The binder, an antibody Fv, covered a surface made mostly of β-strands on a YabP/YqfC family sporulation protein from Brevibacillus. This surface offered exposed backbone for hydrogen bonding, hydrophobic patches and scattered charges. All structures and binding outcomes here were computed, not measured in experiments.

Target: MSNKHELIMVNRNKVQVSGVKDIVSLDDTSITLETTNGFLEVSGEKLKVTNLNLETGEVSIIGEVVEIKYLT

Starting Fv: VH: EVQLQQSGPELVKPGASVKISCKASGYTSTIYFMNWVKQSHGKSLEWIGDILVYFGKTSYNQKFKARATLTVDKSSSTAYMELRSLTSEDSAVYYCVKTTGDGFFGDIMDVWGTGTTVTVSS VL: DIVMTQSPASLAVSLGQRATISCRASKSVIEYDENTLHWYQQKPGQPPKLLIYLASNLHSGVPVRFSGSGSGTDFTLNIHPVEEEDVATYYCQHSFDDTRTFGSGTKLEIK

Predicted complex (target, then binder):
């Protein structure tokens, strides 16, 4: 189990997030994750989740990222 | 480790439908895509579509979109593929395939099911 | 639609030698700086098994005598040294742009 939350973004088109507890919503313009440090929204275009492992709390996203925002 | 057990062989008539099950065991808390792949005798593999198991969101190969339906039952960790309006060209082995990933790209078909043989006979 | 062309359709290789299998895509399969090309092994009577992902990454548990190379449109799977257990059909597959297409396969035999 991972308690740490990290966010790594490369070239605004690849994002890896750790400390993920759940994926709240998913579409090609917005992905919302519940993390150990709050709800995180990744917004953009052509967004796709490419790797999901809730045992490790890891999520990978590709696409055209415009905004990364903590909702609380 | 994840294992994918598929339902047994099917012998069906032209025009009928078939519904194949794929039961996952091992990692029930992992969110993943379940893919379906067709392999005809003497032909290559064809991707039918996938479903994001947690949300039930589907994508289809355009060739199969009109006749295939992918569903999941999360409570039993079982994915289903229904193929309608069968012809002899649909006689094949059908595989369910779970994706896994490494790093930023992860829609990689990794764990393959046991396969289900469908025979469409006149 | 991306057409995947494998060559040769079959090859026979002596034990201990090198097998080289080619896969060509009709257009580049690079997506966000990654080559979305994968290799599978299918032994008779068995489901396919992942060997190489993203052109050159060895999947867990796969022997180091398997290697993948190439970029864009031209990709190669190498097996060196070839062993008896490598008798199988090998497939490339791209996953570019939410689509997935397999090559026609290359059957490897021991001569």
């Amino acid at each position: 189990m991972s308690n740490k939350h990290e966010l790594i973004m490369v070239n605004r088109n690849k994002v890896q997030v750790s400390g993920v507890k759940d994926i709240v919503s998913l579409d090609d313009t917005s992905i919302t994750l519940e993390t150990t440090n709050g709800f995180l929204e990744v917004s953009g275009e052509k967004l796709k989740v490419t790797n999901l492992n809730l045992e490790t709390g890891e999520v990978s996203i590709i696409g055209e990222v415009v905004e990364i925002k903590y909702l609380t | 480790e994840v294992q994918l057990q598929q339902s047994g062989p099917e012998l069906v008539k032209p025009g009928a439908s078939v519904k194949i099950s794929c039961k996952a065991s091992g990692y029930t808390s992992t969110i993943y895509f379940m893919n379906w792949v067709k392999q005809s005798h003497g032909k290559s593999l064809e991707w039918i579509g996938d479903i994001l198991v947690y949300f039930g969101k589907t994508s289809y190969n355009q060739k199969f979109k009109a006749r295939a339906t992918l569903t999941v039952d999360k409570s039993s960790s079982t994915a289903y593929m229904e193929l309608r309006s069968l012809t002899s060209e649909d006689s094949a082995v059908y595989y369910c395939v779970k994706t896994t990933g490494d790093g930023f790209f992860g829609d990689i078909m990794d764990v393959w099911g046991t396969g289900t043989t469908v025979t469409v006979s006149s | 639609d991306i057409v995947m062309t494998q060559s040769p359709a079959s090859l026979a290789v002596s034990l201990g030698q090198r097998a080289t299998i080619s896969c060509r895509a009709s257009k580049s399969v690079i997506e966000y700086d990654e080559n979305t090309l994968h290799w599978y092994q299918q032994k008779p009577g068995q489901p396919p098994k992942l060997l190489i992902y993203l052109a050159s990454n060895l999947h867990s548990g796969v022997p180091v005598r398997f290697s993948g190379s190439g970029s864009g449109t031209d990709f190669t799977l190498n097996i060196h040294p070839v062993e008896e257990e490598d008798v199988a059909t090998y497939y490339c597959q791209h996953s570019f742009d939410d689509t997935r297409t397999f090559g026609s396969g290359t059957k490897l035999e021991i001569k």

H: and L: mark the binder's heavy and light chains, and target residues have no prefix. Numbering is sequential along each chain. Each step modified the parent, the best design so far, which was replaced only when predicted binding improved.

## Step 1: H:I31Q and H:G103A

H:Ile31 in CDR-H1 lay against Leu52 and Leu54, while H:Gly103 in CDR-H3 made a backbone hydrogen bond to Ser60. What the variant did to predicted binding was essentially nothing. Glutamine kept the packing, reached Asn53 and bonded to the Leu54 backbone, and alanine preserved the Ser60 bond. Repulsion between L:Arg100 and Lys48, now close together, may have offset any gain.

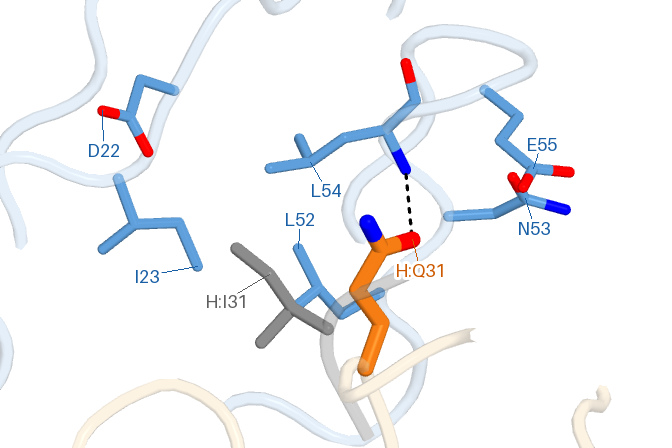
H:I31Q near Leu52, Asn53 and Leu54, with the old side chain gray, the new one orange and target residues blue. The close-ups each come from a single predicted structure, whose polar contacts are dashed; the discussion ignores those that don't recur across predictions.

## Step 2: H:F55V and H:G106N

H:Phe55 in CDR-H2 covered Ile23 and Leu26, and H:Gly106 paired backbone to backbone with Thr50. Variant and parent were predicted to bind about equally. Valine only grazed Leu26, and H:Phe105 left Ile62, but asparagine bonded to the Thr50 backbone and rested against Thr50 and Asn51, perhaps compensating.

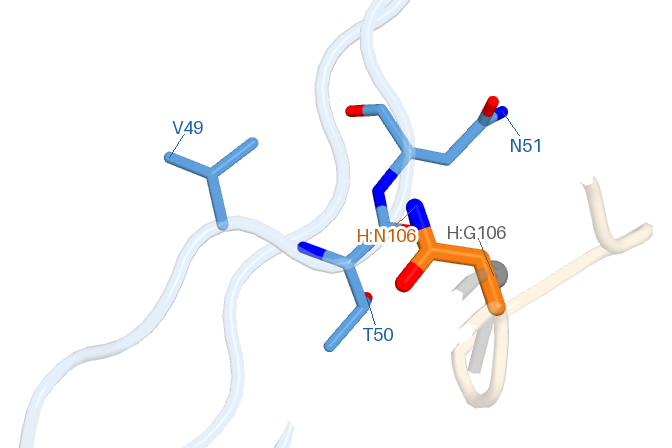
H:G106N beside Val49, Thr50 and Asn51.

## Step 3: H:D102S and L:D98T

H:Asp102 brushed Asn51, and L:Asp98 in CDR-L3 formed a salt bridge with Lys48. The substitutions improved predicted affinity and were carried forward. Serine still brushed Asn51 and threonine had no lasting contact, but L:Glu31 took over the Lys48 bridge, and packing increased at Thr50 and Glu64. Shedding two negative charges may have eased repulsion among these acidic loops.

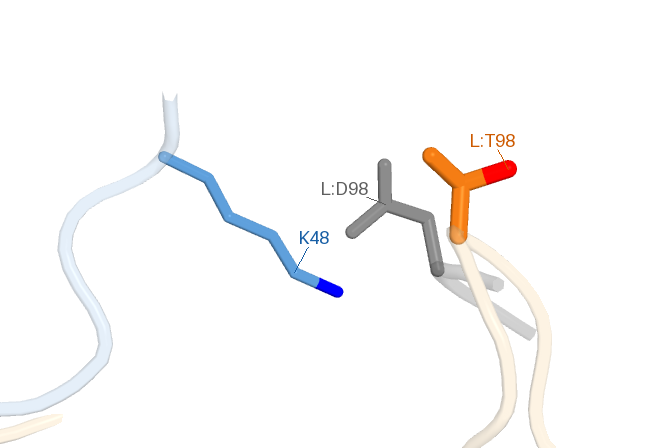
L:D98T with Lys48.

## Step 4: L:Y32L

L:Tyr32 in CDR-L1 spread across Asn13, Ile62, Gly63 and Glu64, its backbone bonding to Lys14. Leucine here strongly disfavored modelled binding. No reliable pose emerged, possibly because a short, branched side chain could not replace a broad ring.

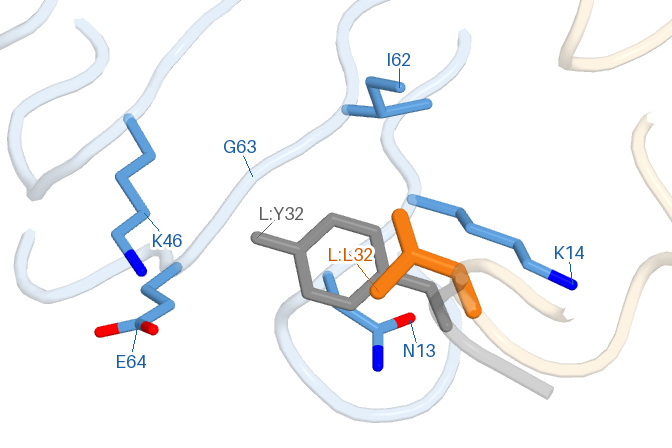
L:Y32L among Asn13, Lys14, Ile62, Gly63 and Glu64.

## Step 5: H:I31F and H:F104L

In this parent H:Ile31 had no persistent contact, whereas H:Phe104 nestled against Val10, Lys14, Val15 and Gln16, its backbone bonded to Thr50. The pair greatly weakened predicted binding, leaving the complex uncertain. Loss of the well-packed ring was the likelier cause, although added bulk at H:31 could have contributed.

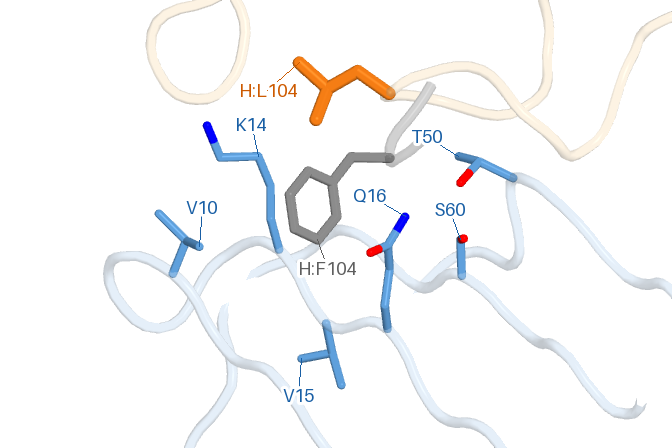
H:F104L laid onto the parent's pose, near Val10, Lys14, Val15 and Gln16.

## Step 6: H:F33L and L:E31Y

H:Phe33 rested on Val49 and Thr50, and L:Glu31 held the Lys48 salt bridge. The variant's effect on computed binding was to reduce it sharply, and it could not be placed reliably. Removing a ring and a charge together probably loosened the hold on this strand.

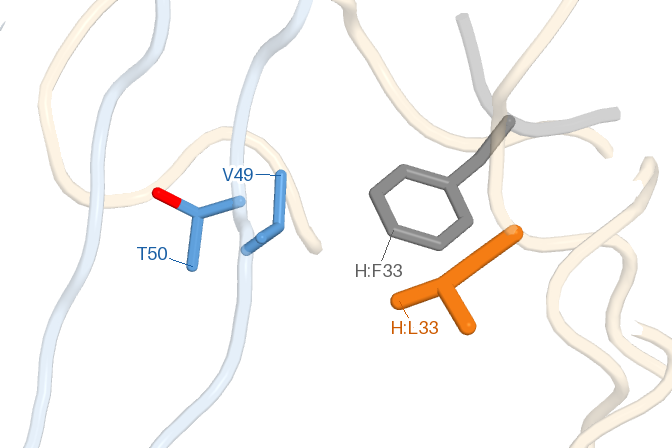
H:F33L beside Val49 and Thr50.

## Step 7: H:G103D and H:D107V

H:Gly103 bonded to Ser60, while H:Asp107 leaned on Thr50 and paired with its backbone. Against the parent, the variant was predicted to bind far more weakly, with no dependable pose. Alanine had been tolerated at H:103, so aspartate's size or charge may have interfered, or valine may have disturbed the backbone pairing.

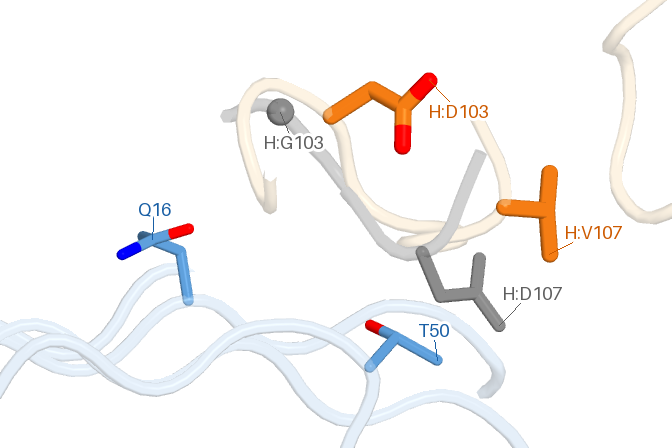
H:G103D and H:D107V with Gln16 and Thr50.

## Step 8: H:F33Y and H:G101D

H:Phe33 contacted Val49 and Thr50, and the H:Gly101 backbone bonded to Asn51. These substitutions weakened expected affinity. Tyrosine shifted to Lys48 and bonded to the Val49 backbone, while aspartate scarcely reached Asn51. Despite gains elsewhere, H:Gly103 lost Ser60 and H:Phe104 lost Val10, suggesting that CDR-H3 had been displaced.

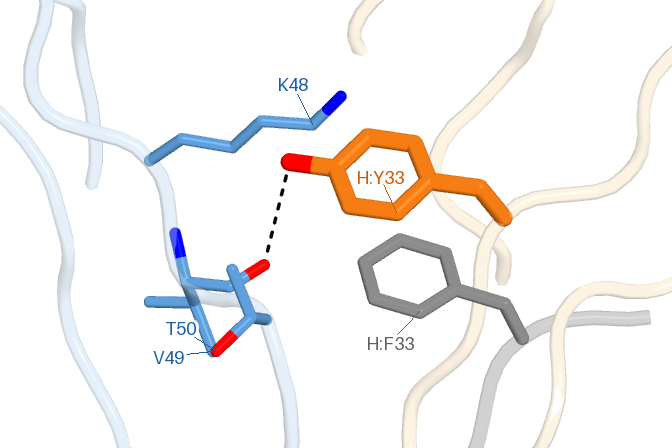
H:F33Y alongside Lys48, Val49 and Thr50.

## Step 9: H:Y54L and H:G103R

H:Tyr54 hydrogen-bonded to Asp22 and lay against Leu52 and Leu54, while H:Gly103 held Ser60. Together the substitutions heavily disfavored predicted binding, and no trustworthy pose resulted. Leucine lacked tyrosine's ring and hydroxyl, and arginine may have crowded the loop; either could have been responsible.

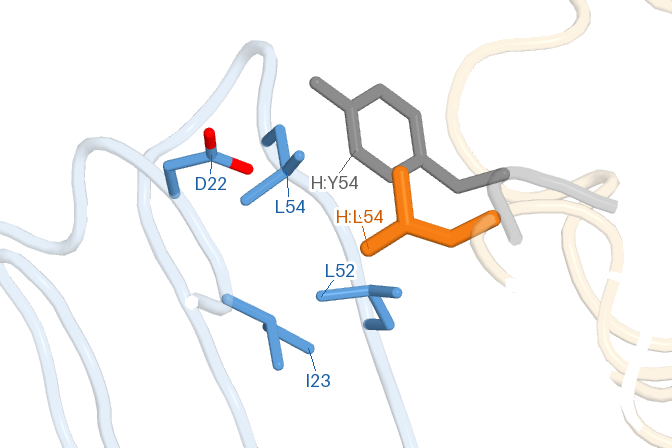
H:Y54L near Asp22, Ile23, Leu52 and Leu54.

## Step 10: L:D33E

L:Asp33 in CDR-L1 hydrogen-bonded to Asn11. L:D33E improved predicted binding and joined the parent. Glutamate kept that bond, packed against Asn11, and added a hydrogen bond to Asn13 and a salt bridge with Lys14. One extra methylene apparently brought the same charge within reach of more partners.

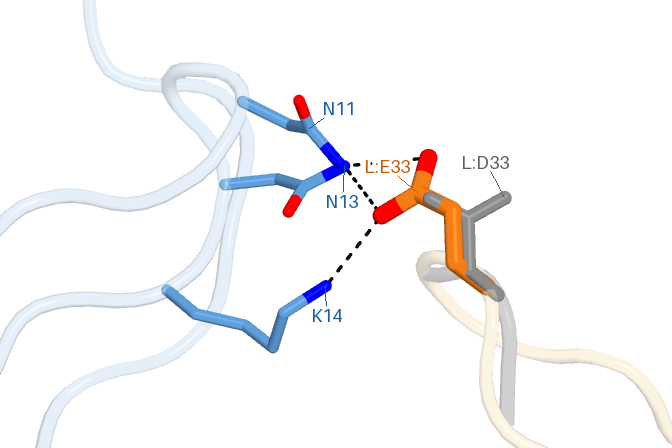
L:D33E with Asn11, Asn13 and Lys14.

## Step 11: H:F104E

H:Phe104 still sat against Val10, Lys14, Val15 and Gln16. What glutamate did to modelled binding was to reduce it drastically, leaving no credible pose. Even with Lys14 nearby, this site seemed to need a large nonpolar surface, and burying a carboxylate would carry a steep desolvation cost.

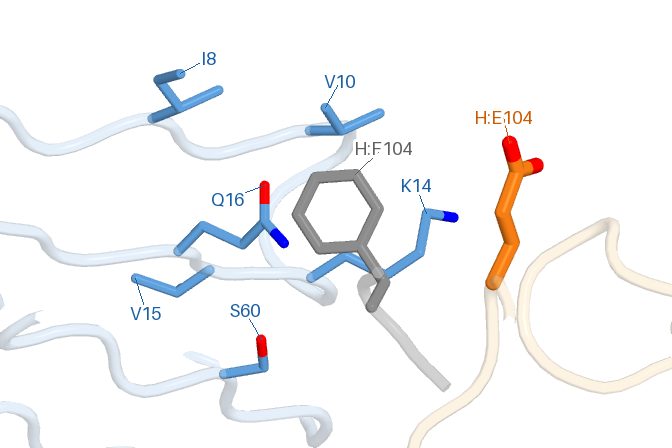
H:F104E laid onto the parent's pose, near Val10, Lys14, Val15 and Gln16.

## Step 12: H:T99P and L:F96Y

Neither H:Thr99 in CDR-H3 nor L:Phe96 in CDR-L3 touched the target consistently. The variant was predicted to bind much more tightly and became the parent. The new residues also lacked steady contacts, but CDR-H1 adjusted: H:Thr30 replaced H:Ser29 in bonding to Glu55, H:Tyr32 met Leu54, and H:Phe33 reached Asn51. The benefit was probably indirect, perhaps through loop shape, and could not be assigned to either substitution.

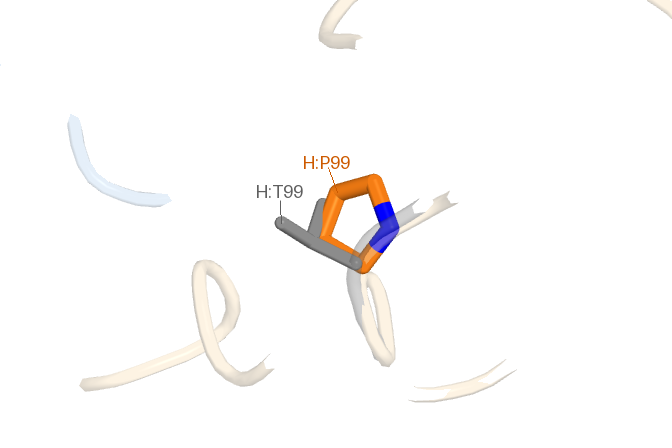
H:T99P, with no target residue near enough to draw.

## Step 13: H:G106R and L:D97S

H:Gly106 now only skimmed Thr50 and Asn51, and the L:Asp97 backbone bonded to Lys48. The pair weakened computed affinity severely. Arginine hardly met Thr50, serine merely grazed Lys48, and both the L:Glu31 salt bridge and a bond from H:Gly103 to Gln16 disappeared. A more positive binder surface may have suited Lys48 poorly.

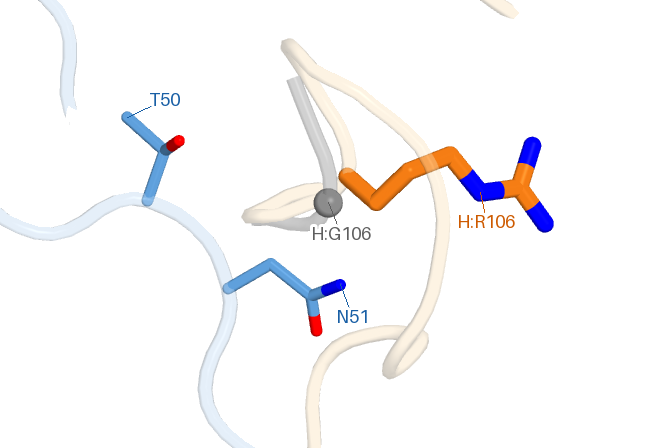
H:G106R beside Thr50 and Asn51.

## Step 14: H:F55T and L:Y32F

H:Phe55 covered Ile23, Ser25 and Leu26, and L:Tyr32 lay on Asn13, Ile62 and Gly63. These substitutions disfavored predicted binding. Phenylalanine kept tyrosine's contacts and added Glu64, but threonine lost its hydrophobic patch, and bonds elsewhere to Asn11, Gln16 and Ser60 vanished. Lost packing may have mattered, though valine at H:55 had been tolerated alongside H:G106N.

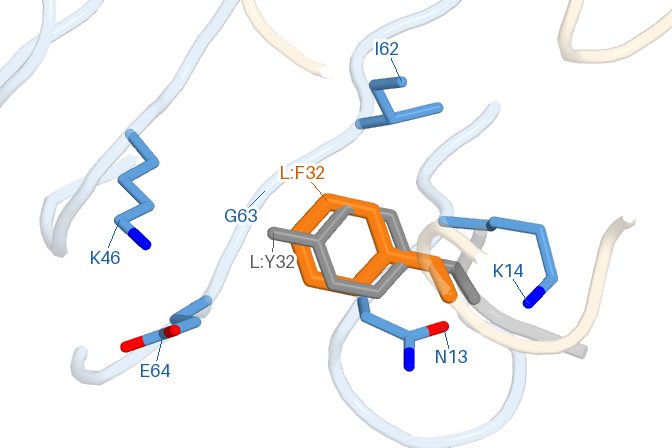
L:Y32F among Asn13, Lys14, Ile62, Gly63 and Glu64.

## Step 15: H:F105L

H:Phe105 pressed against Ile62. H:F105L weakened predicted binding. Leucine still touched Ile62, but H:Gly103 lost Gln16 and L:Glu31 lost Lys48, so the ring may have helped position the surrounding loops.

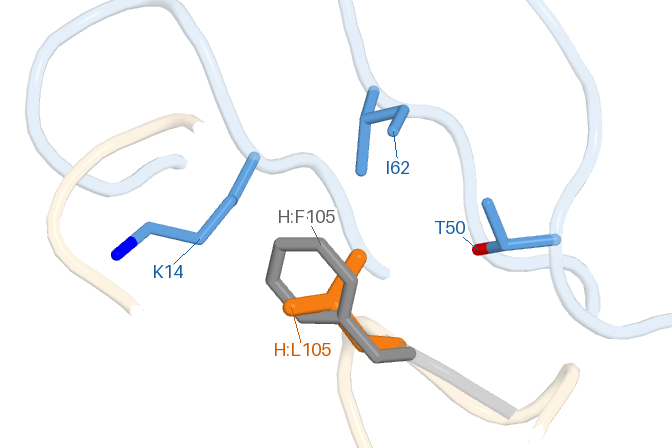
H:F105L with Lys14, Thr50 and Ile62.

## What the target wanted

The best design came from step 12 and was predicted to bind far better than the start, with a confidently modelled interface. It carried H:T99P, H:D102S, L:D33E, L:F96Y and L:D98T.

Final Fv: VH: EVQLQQSGPELVKPGASVKISCKASGYTSTIYFMNWVKQSHGKSLEWIGDILVYFGKTSYNQKFKARATLTVDKSSSTAYMELRSLTSEDSAVYYCVKPTGSGFFGDIMDVWGTGTTVTVSS VL: DIVMTQSPASLAVSLGQRATISCRASKSVIEYEENTLHWYQQKPGQPPKLLIYLASNLHSGVPVRFSGSGSGTDFTLNIHPVEEEDVATYYCQHSYDTTRTFGSGTKLEIK

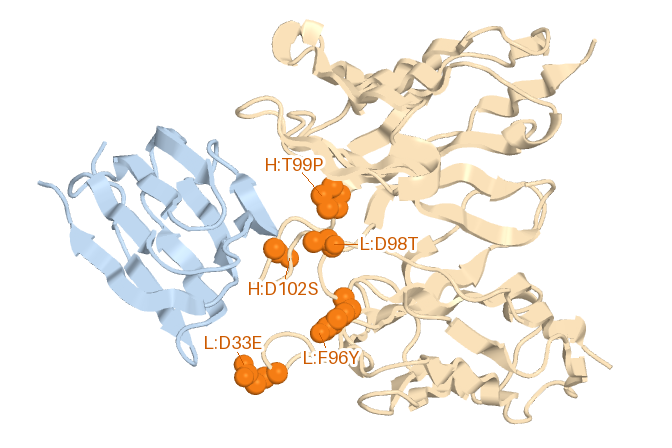
The final complex, target pale blue and binder pale orange, with side chains changed from the start as orange spheres.

The predictions favored aromatic rings at H:104 over Val10 and Val15, and at H:105 and L:32 around Ile62. Rings at H:33, H:54 and H:55 also supplied packing, though they were tested only in paired substitutions. The preferred CDR-H3 kept small residues at H:101 and H:103 and aspartate at H:107, bonding through its backbone to Asn51, Gln16, Ser60 and Thr50. Glutamates at L:31 and L:33 suited Lys48 and Lys14, while H:Pro99 with L:Tyr96 appeared to help from behind the interface.

The predictions argued against trading the central rings for leucine or charging H:104. Less certainly, since other substitutions accompanied them, they also disfavored charged replacements for the CDR-H3 glycines.